Target, the bacterial ribonuclease VapC: MKHLLDTHVAVWWLTDDRRLTRAHARVLERAERSGTPVGLSAISLWEIAKLVERRRIELDQTIDESLAELEAHPGFAVLPLSARIAVESTRLGARFPSDPVDQIIAATARCHALTLLTVDERIIESGAVAVG

Starting antibody Fv: VH: EVQLQESGPSLVKPSQTLSLTCSVTGDSVSSNGWSWIRKFPGNKLEYMGYIKDDGSTSYHPSLKSRISITRDTSKNQYYLQLNSVTTEDTATYYCASFYKMVWGAGTTVTVSS VL: DIVLTQSPATLSVTPGDSVSLSCRASQSVGTFLHWYQQKSHESPRLLIKYASQLNSGIPSRFSGSGSGTDFTLSINSVETEDFGMYFCQQSRDSPLTFGGGTKLEIK

Predicted complex (target, then binder):
């Protein structure tokens, strides 16, 4: 396992959204061909559910069905929050964005030595996590 | 490409308020973070403070009682206000992007009677 | 506040020499350490971000290394345009702080 998805990249991949960059699509296709799972923070499952609740995204099936499929998919490894990740989320530097979901995702990537796939310029420029 | 330009008085009397403007082009003031930094005579640099994209501020503890950093999205500008200046506030003042670490050209302010 | 101590205060060199500038932090800053160059009458220019990442447009003769408390800026084969002040700056904790600087001058 080499990569962790931020929530939006995961949603774009699952929904075949045009906002998924070609660079990220290539990384995900390569991981799929090699049989290497891609990481997803458990907090991203919660964030997807919140986005649906707030009508920020629409899915073809119920949120229950969508998250069950995501957890069952062999291409993903859902990574739980831990004490180590919680502590690490407070050590991302002064320039890291204040959103606690982003902080947990970045800390998950750091603790698992993963490259985060994101398009968020603030996360990219923060220097807190390896980005792809 | 983001560009920053400082403007304001070059001379301020002791006990007055120093007010500086930073004009931003190539980026939106509301979508990024913005800083004020000063360089004293003798080449000492001080990070005075910044305002984040959510409007929250962080100030150097030694300045906290007299500094204010604000922004105006309609003018794409942000501002430094430093109250009760003394001759020790004489410095070159820089605006800078907080996240991108890009600096303006600087403006020299002398505090003198 | 995290104090950054730079050494030496002044470094006199002949063009073509390779040099190293030191920055030491009073407590760990991880990799949240940046290097700036400031030439006379210019604003500071970012050289190295996050300890070792060369900023866009900076010549490859500049490099950075270190983590935690001890950091080094290296200049391989100094050129005459490299004169000026060099500052380290930490961004782990607020307030963000600078080192006192190293003056690089021609021998």
């Amino acid at each position: 396992m080499k990569h962790l998805l931020d929530t939006h990249v995961a949603v774009w991949w699952l929904t075949d959204d045009r906002r998924l960059t070609r660079a990220h699509a290539r990384v995900l296709e390569r991981a799929e061909r090699s049989g290497t799972p891609v990481g997803l923070s458990a907090i991203s499952l919660w964030e997807i559910a919140k986005l649906v609740e707030r009508r920020r995204i629409e899915l073809d099936q119920t949120i229950d069905e969508s998250l069950a499929e995501l957890e069952a998919h062999p291409g993903f490894a859902v990574l739980p929050l831990s004490a180590r990740i919680a502590v690490e989320s407070t050590r991302l530097g002064a320039r890291f964005p204040s959103d606690p979901v982003d902080q947990i995702i970045a800390a998950t990537a750091r603790c698992h030595a993963l490259t985060l796939l994101t398009v968020d310029e603030r996360i990219i420029e923060s220097g807190a996590v390896a980005v792809g | 490409e983001v560009q920053l330009q400082e403007s304001g008085p070059s001379l301020v009397k002791p006990s007055q308020t120093l007010s500086l403007t930073c004009s931003v082009t190539g980026d939106s003031v509301s979508s990024n973070g913005w800083s004020w930094i000063r360089k004293f005579p003798g080449n000492k640099l001080e990070y005075m403070g910044y305002i984040k994209d959510d409007g929250s501020t962080s100030y150097h503890p030694s300045l906290k009682s007299r500094i204010s950093i604000t922004r105006d999205t309609s003018k794409n500008q942000y501002y430094l206000q430093l109250n009760s200046v003394t001759t020790e506030d004489t410095a070159t003042y820089y605006c800078a992007s907080f996240y991108k670490m890009v600096w303006g050209a600087g403006t020299t302010v002398t505090v003198s009677s | 506040d995290i104090v950054l101590t730079q050494s030496p205060a002044t470094l006199s060199v002949t063009p073509g020499d390779s040099v190293s500038l030191s920055c030491r932090a009073s407590q760990s800053v991880g990799t949240f350490l940046h290097w700036y160059q400031q030439k006379s009458h210019e604003s500071p220019r970012l050289l190295i971000k996050y300890a070792s990442q060369l900023n866009s447009g900076i010549p490859s003769r500049f490099s950075g290394s270190g983590s935690g408390t001890d950091f080094t800026l290296s200049i391989n084969s100094v050129e005459t345009e490299d004169f000026g002040m060099y500052f380290c700056q930490q961004s782990r904790d607020s307030p963000l702080t600078f080192g006192g600087g190293t003056k690089l001058e021609i021998k």

The site comprised the target's loop from R91 to S98, helical residues E121, R122, E125 and S126, and the adjoining G127 and A128. Binder residues carry H: (heavy) or L: (light), numbered sequentially along each chain; unprefixed residues are the target's. All structures and outcomes were computed, and none was tested experimentally.

Design 1 swapped Y to I at position L:50 and R to K at position L:92, and predicted affinity rose. Isoleucine gave up tyrosine's hydrogen bonds to the E125 and S126 backbone but still lay against S126 and G127. Lysine kept the backbone hydrogen bond with A94 without crowding the like-charged R91, which may have eased repulsion. L:Q89 replaced L:S91 in hydrogen bonding to R95. Neither swap was tested alone, and both entered the parent sequence.

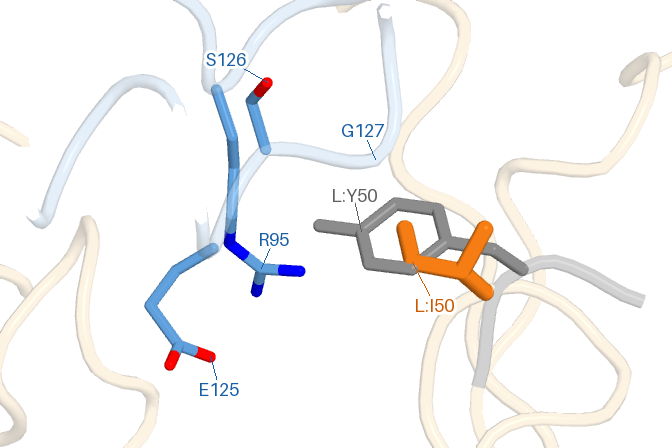
Y to I at L:50 near R95, E125, S126 and G127, with the old side chain gray, the new one orange and target residues blue. These views use one predicted model apiece and draw its polar contacts as dashes; the text goes by what most predictions agree on, which may be fewer bonds.

Design 2 swapped N to E at position H:32, and modeling suggested that affinity was retained. Asparagine had only grazed R122, and glutamate made no lasting contact despite its complementary charge. The swap was set aside.

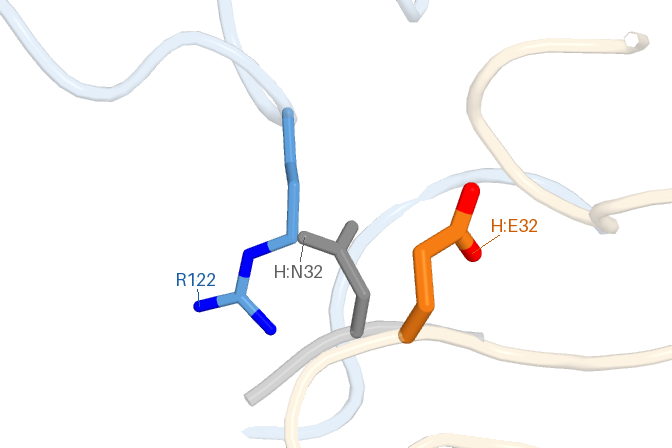
N to E at H:32, near R122.

Design 3, K to L at position L:92, left predicted affinity about level. Leucine rested against R91 but lost the backbone bond with A94, and some heavy-chain contacts with F96, P97 and S98 disappeared. The new packing may have offset these losses. Lysine stayed.

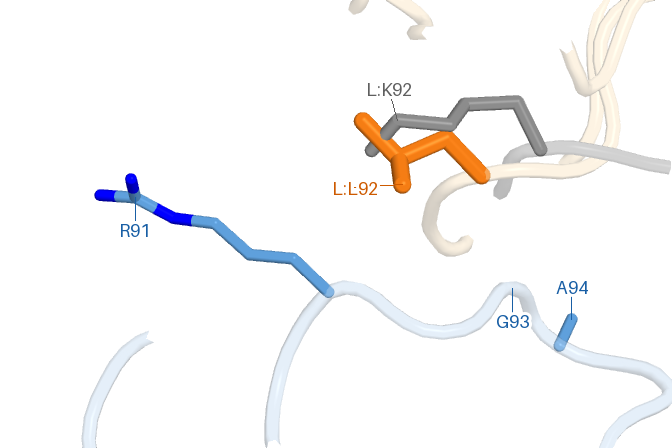
K to L at L:92, near R91, G93 and A94.

Design 4, bearing Y to R at position H:99 and F to L at position L:32, was predicted to bind far worse than the parent sequence. No reliable complex emerged. Tyrosine had lain against R95, P97 and R122, and phenylalanine against L92, G93 and A128. Losing both rings while placing a positive charge between target arginines plausibly undid the fit.

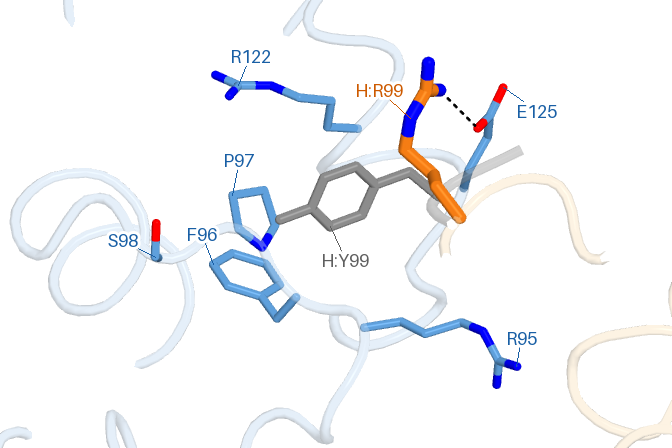
Y to R at H:99, near R95, P97 and R122.

With Y to H at position H:50, design 5 was expected to bind as before. Tyrosine had only brushed A94 and histidine made no persistent contact, so little seemed to depend on this side chain. The parent sequence stood.

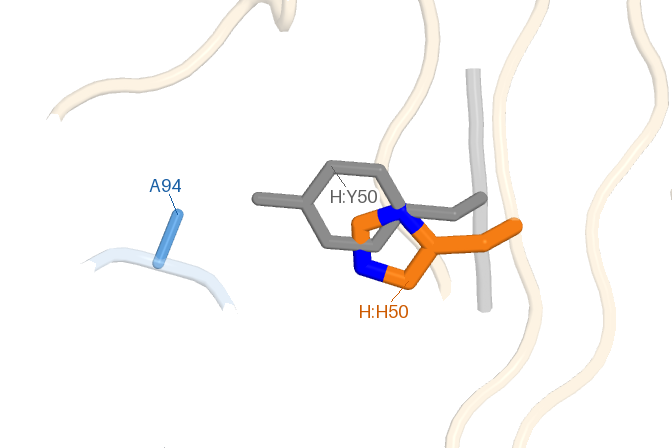
Y to H at H:50, near A94.

Design 6 swapped Y to F at position H:50 and D to Q at position H:53, and predicted affinity fell. The salt bridge from H:53 to R122 became a neutral hydrogen bond, H:D54 left S98, and H:F98 lost its packing against A94. Since H:50 had tolerated histidine, the missing charge was the likelier cause, though it was not isolated.

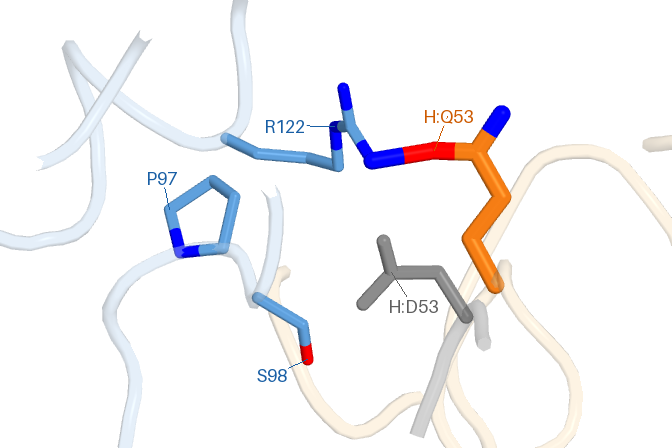
D to Q at H:53, near P97, S98 and R122.

Design 7 swapped F to L at both position H:98 and position L:32, and modeling suggested a loss of affinity. H:L98 held on to R95 but no longer reached A94, while L:L32 merely skimmed the surface that phenylalanine had covered. L:K92 also lost its backbone bond with A94. Leucine apparently could not replace a broad, flat ring at one or both positions.

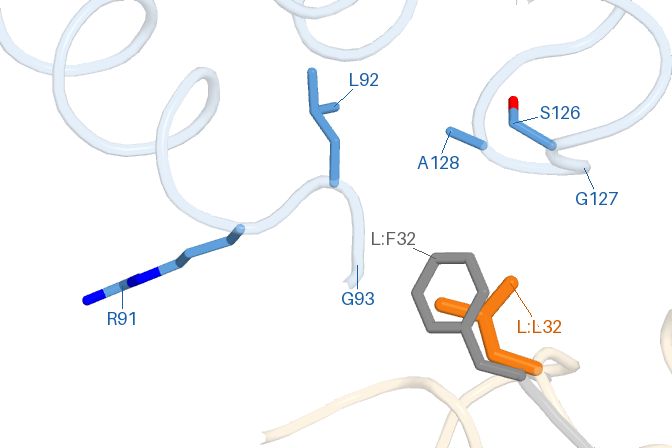
F to L at L:32, near L92, G93 and A128.

Design 8, F to V at position L:32 alone, left predicted affinity greatly diminished. The binder could not be placed with confidence. Short, branched valine presumably could not span L92, G93 and A128, and this single swap showed how much the model relied on that ring.

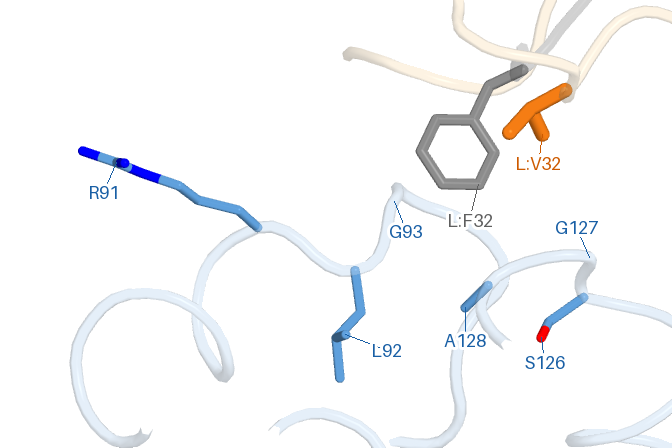
F to V at L:32, near L92, G93 and A128.

Design 9, bearing F to S at position H:98 and Y to M at position H:99, was predicted to bind far worse. No dependable binding geometry was found. Both rings had pressed against R95, with H:F98 also covering A94 and H:Y99 reaching P97 and R122. A small polar group and a flexible chain probably could not rebuild that surface.

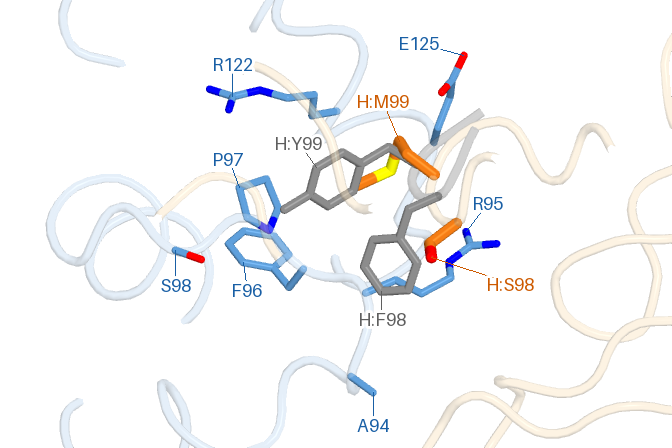
F to S at H:98 and Y to M at H:99, near A94, R95, P97 and R122.

With S to E at position L:91, design 10 was expected to bind much more loosely. Glutamate kept serine's contacts with A94 and R95 and even added a salt bridge to R95. Heavy-chain contacts with F96, P97 and S98 vanished, but design 3 had tolerated the same losses, so the contacts did not explain the drop. Burying a larger, charged group may have cost more than the bridge returned.

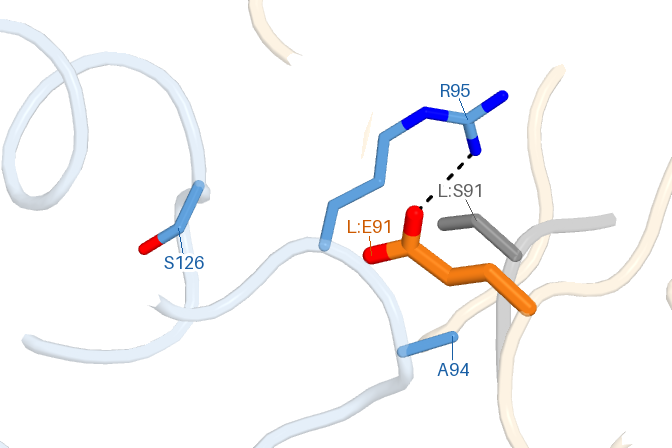
S to E at L:91, near A94, R95 and S126.

Design 11 swapped D to E at position H:53, and predicted affinity rose. Glutamate kept the salt bridge to R122, lay against that arginine and hydrogen bonded to the S98 backbone, while H:Y99 gained contact with F96. The extra methylene seemed to supply useful reach at the same charge. This became the parent sequence.

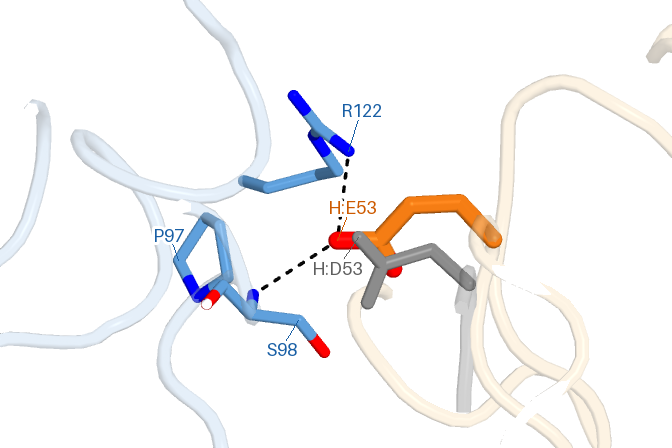
D to E at H:53, near P97, S98 and R122.

Design 12 swapped N to D at position H:32 and Y to A at position H:99, and modeling suggested a large loss of affinity. H:32 remained at the fringe of R122. Alanine still touched R122 but lost the ring's contacts with R95, F96 and P97, the more likely source of the decline.

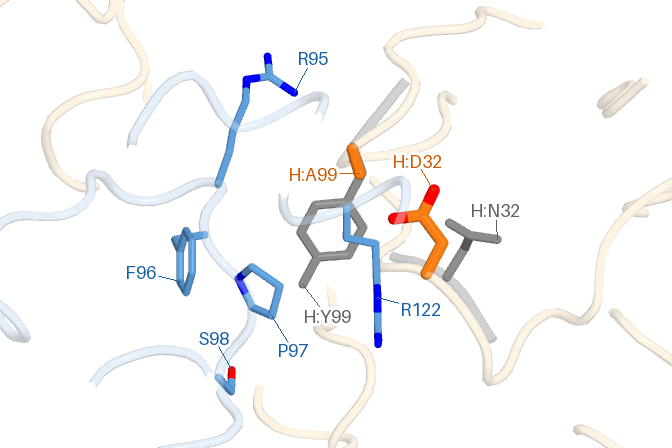
Y to A at H:99 and N to D at H:32, near R95, F96, P97 and R122.

Design 13, K to H at position H:100 with G to D at position L:30, improved predicted affinity. Lysine had made no stable contact, whereas histidine settled against E121, R122 and E125. A compact, largely neutral ring may suit this helix of mixed charges. L:30 stayed off the target, though an indirect contribution could not be excluded. Both swaps joined the parent sequence.

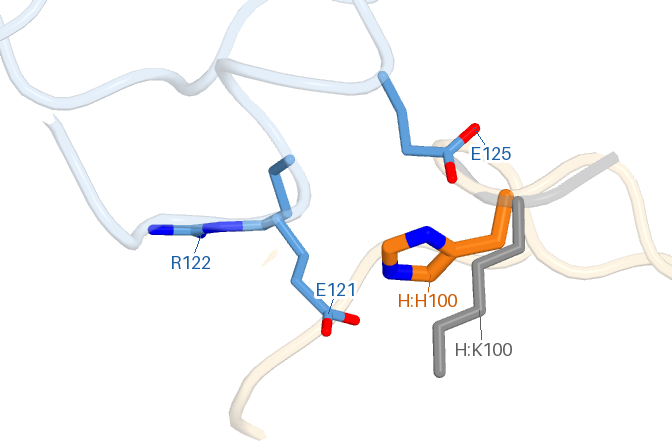
K to H at H:100, near E121, R122 and E125.

Design 14, bearing N to D at position H:32 and Y to F at position H:99, was predicted to bind about as well as the parent sequence. H:D32 made no lasting contact. Phenylalanine preserved the packing against R95, F96, P97 and R122 and added a backbone hydrogen bond to R95. H:E53 lost its salt bridge, perhaps offset by new hydrogen bonds from H:K52 and H:D54 to S98. Set beside design 12, this suggested that the ring mattered more than its hydroxyl. Neither swap was kept.

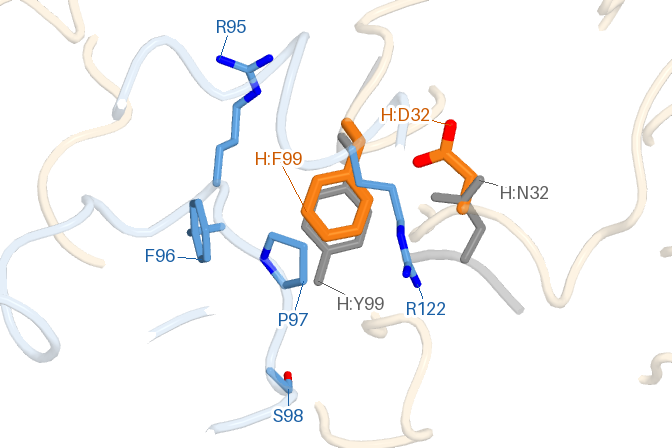
Y to F at H:99 and N to D at H:32, near R95, F96, P97 and R122.

With V to I at position H:29 and S to A at position L:94, design 15 was expected to bind as before. H:29 stayed clear of the target, and L:94 only grazed A94 with either side chain. These mild, peripheral swaps were not carried forward.

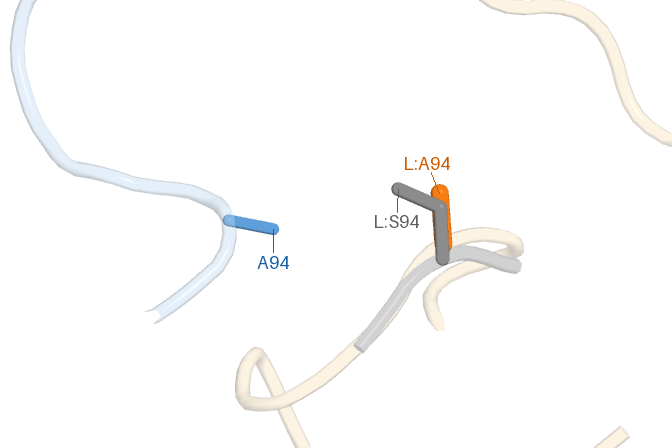
S to A at L:94, near A94.

Design 16 swapped D to S at position H:54 and Y to W at position H:99, and predicted affinity fell sharply. Serine scarcely reached S98, where aspartate had rested. Tryptophan kept only R122, H:H100 slipped off E121 and R122, and L:H34 lost its hydrogen bond to R95. The larger ring may not have fitted, although H:S54 could have contributed.

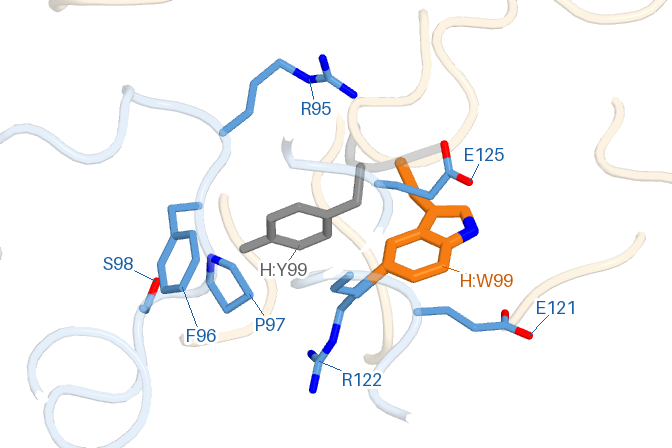
Y to W at H:99, near R95, F96, P97 and R122.

Design 17 swapped F to Y at position H:98 and S to R at position L:94, and modeling suggested a large loss of affinity. Tyrosine kept the R95 contacts but traded packing against A94 for a hydrogen bond to its backbone, a bond that H:K52 lost. H:D54 and H:H100 also shed contacts, while L:R94 remained marginal. Either a crowding hydroxyl or an added positive charge near an arginine-rich site could have been responsible.

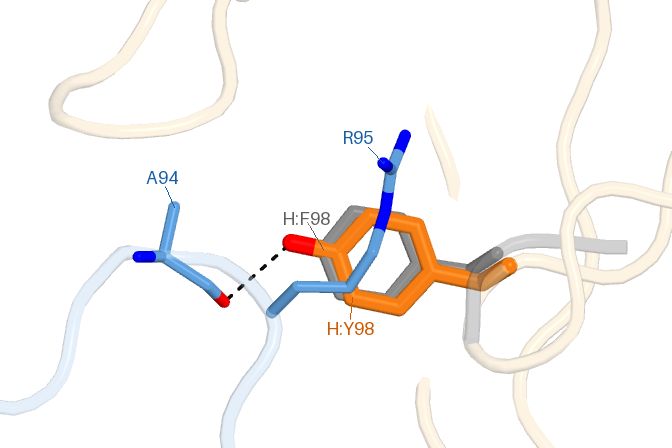
F to Y at H:98, near A94 and R95.

The best overall was design 13, carrying H:E53, H:H100, L:D30, L:I50 and L:K92. It was predicted to bind far better than the start, with a confidently modeled interface.

Final sequence: VH: EVQLQESGPSLVKPSQTLSLTCSVTGDSVSSNGWSWIRKFPGNKLEYMGYIKEDGSTSYHPSLKSRISITRDTSKNQYYLQLNSVTTEDTATYYCASFYHMVWGAGTTVTVSS VL: DIVLTQSPATLSVTPGDSVSLSCRASQSVDTFLHWYQQKSHESPRLLIKIASQLNSGIPSRFSGSGSGTDFTLSINSVETEDFGMYFCQQSKDSPLTFGGGTKLEIK

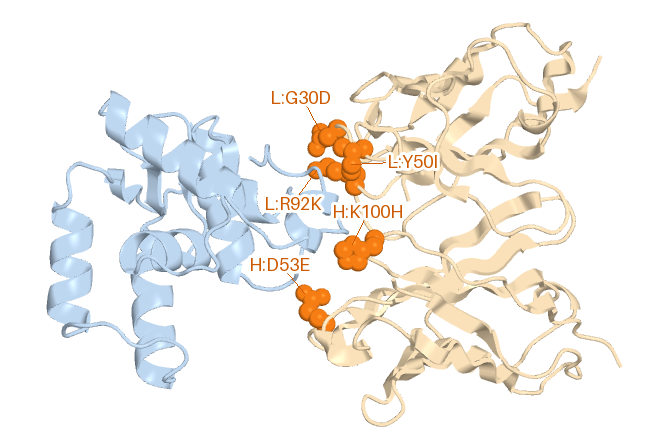
The final complex, with the target pale blue, the binder pale orange and side chains that differ from the start as orange spheres.

The predictions favored an aromatic core: phenylalanine at L:32 over L92, G93 and A128, phenylalanine at H:98 against A94 and R95, and tyrosine or phenylalanine at H:99 along R95, F96, P97 and R122. Around R95, the best model kept H:M101, the neutral hydrogen-bonding partners L:H34 and L:Q89, and a small serine at L:91. The target's loop backbone was held by H:K52, L:S91 and L:K92.

At the edges, the predictions favored glutamate at H:53 to reach both R122 and S98 and, as parts of paired swaps, histidine at H:100 against the helix, isoleucine at L:50 and lysine at L:92. The swaps tried at H:29 and H:32 offered no evident gain, nor did histidine at H:50. The predictions argued against replacing the core rings with non-aromatic side chains and against glutamate at L:91, despite its salt bridge. Less certainly, because these swaps came in pairs, they also disfavored enlarging the rings at H:98 and H:99, neutralizing H:53 and placing arginine at L:94.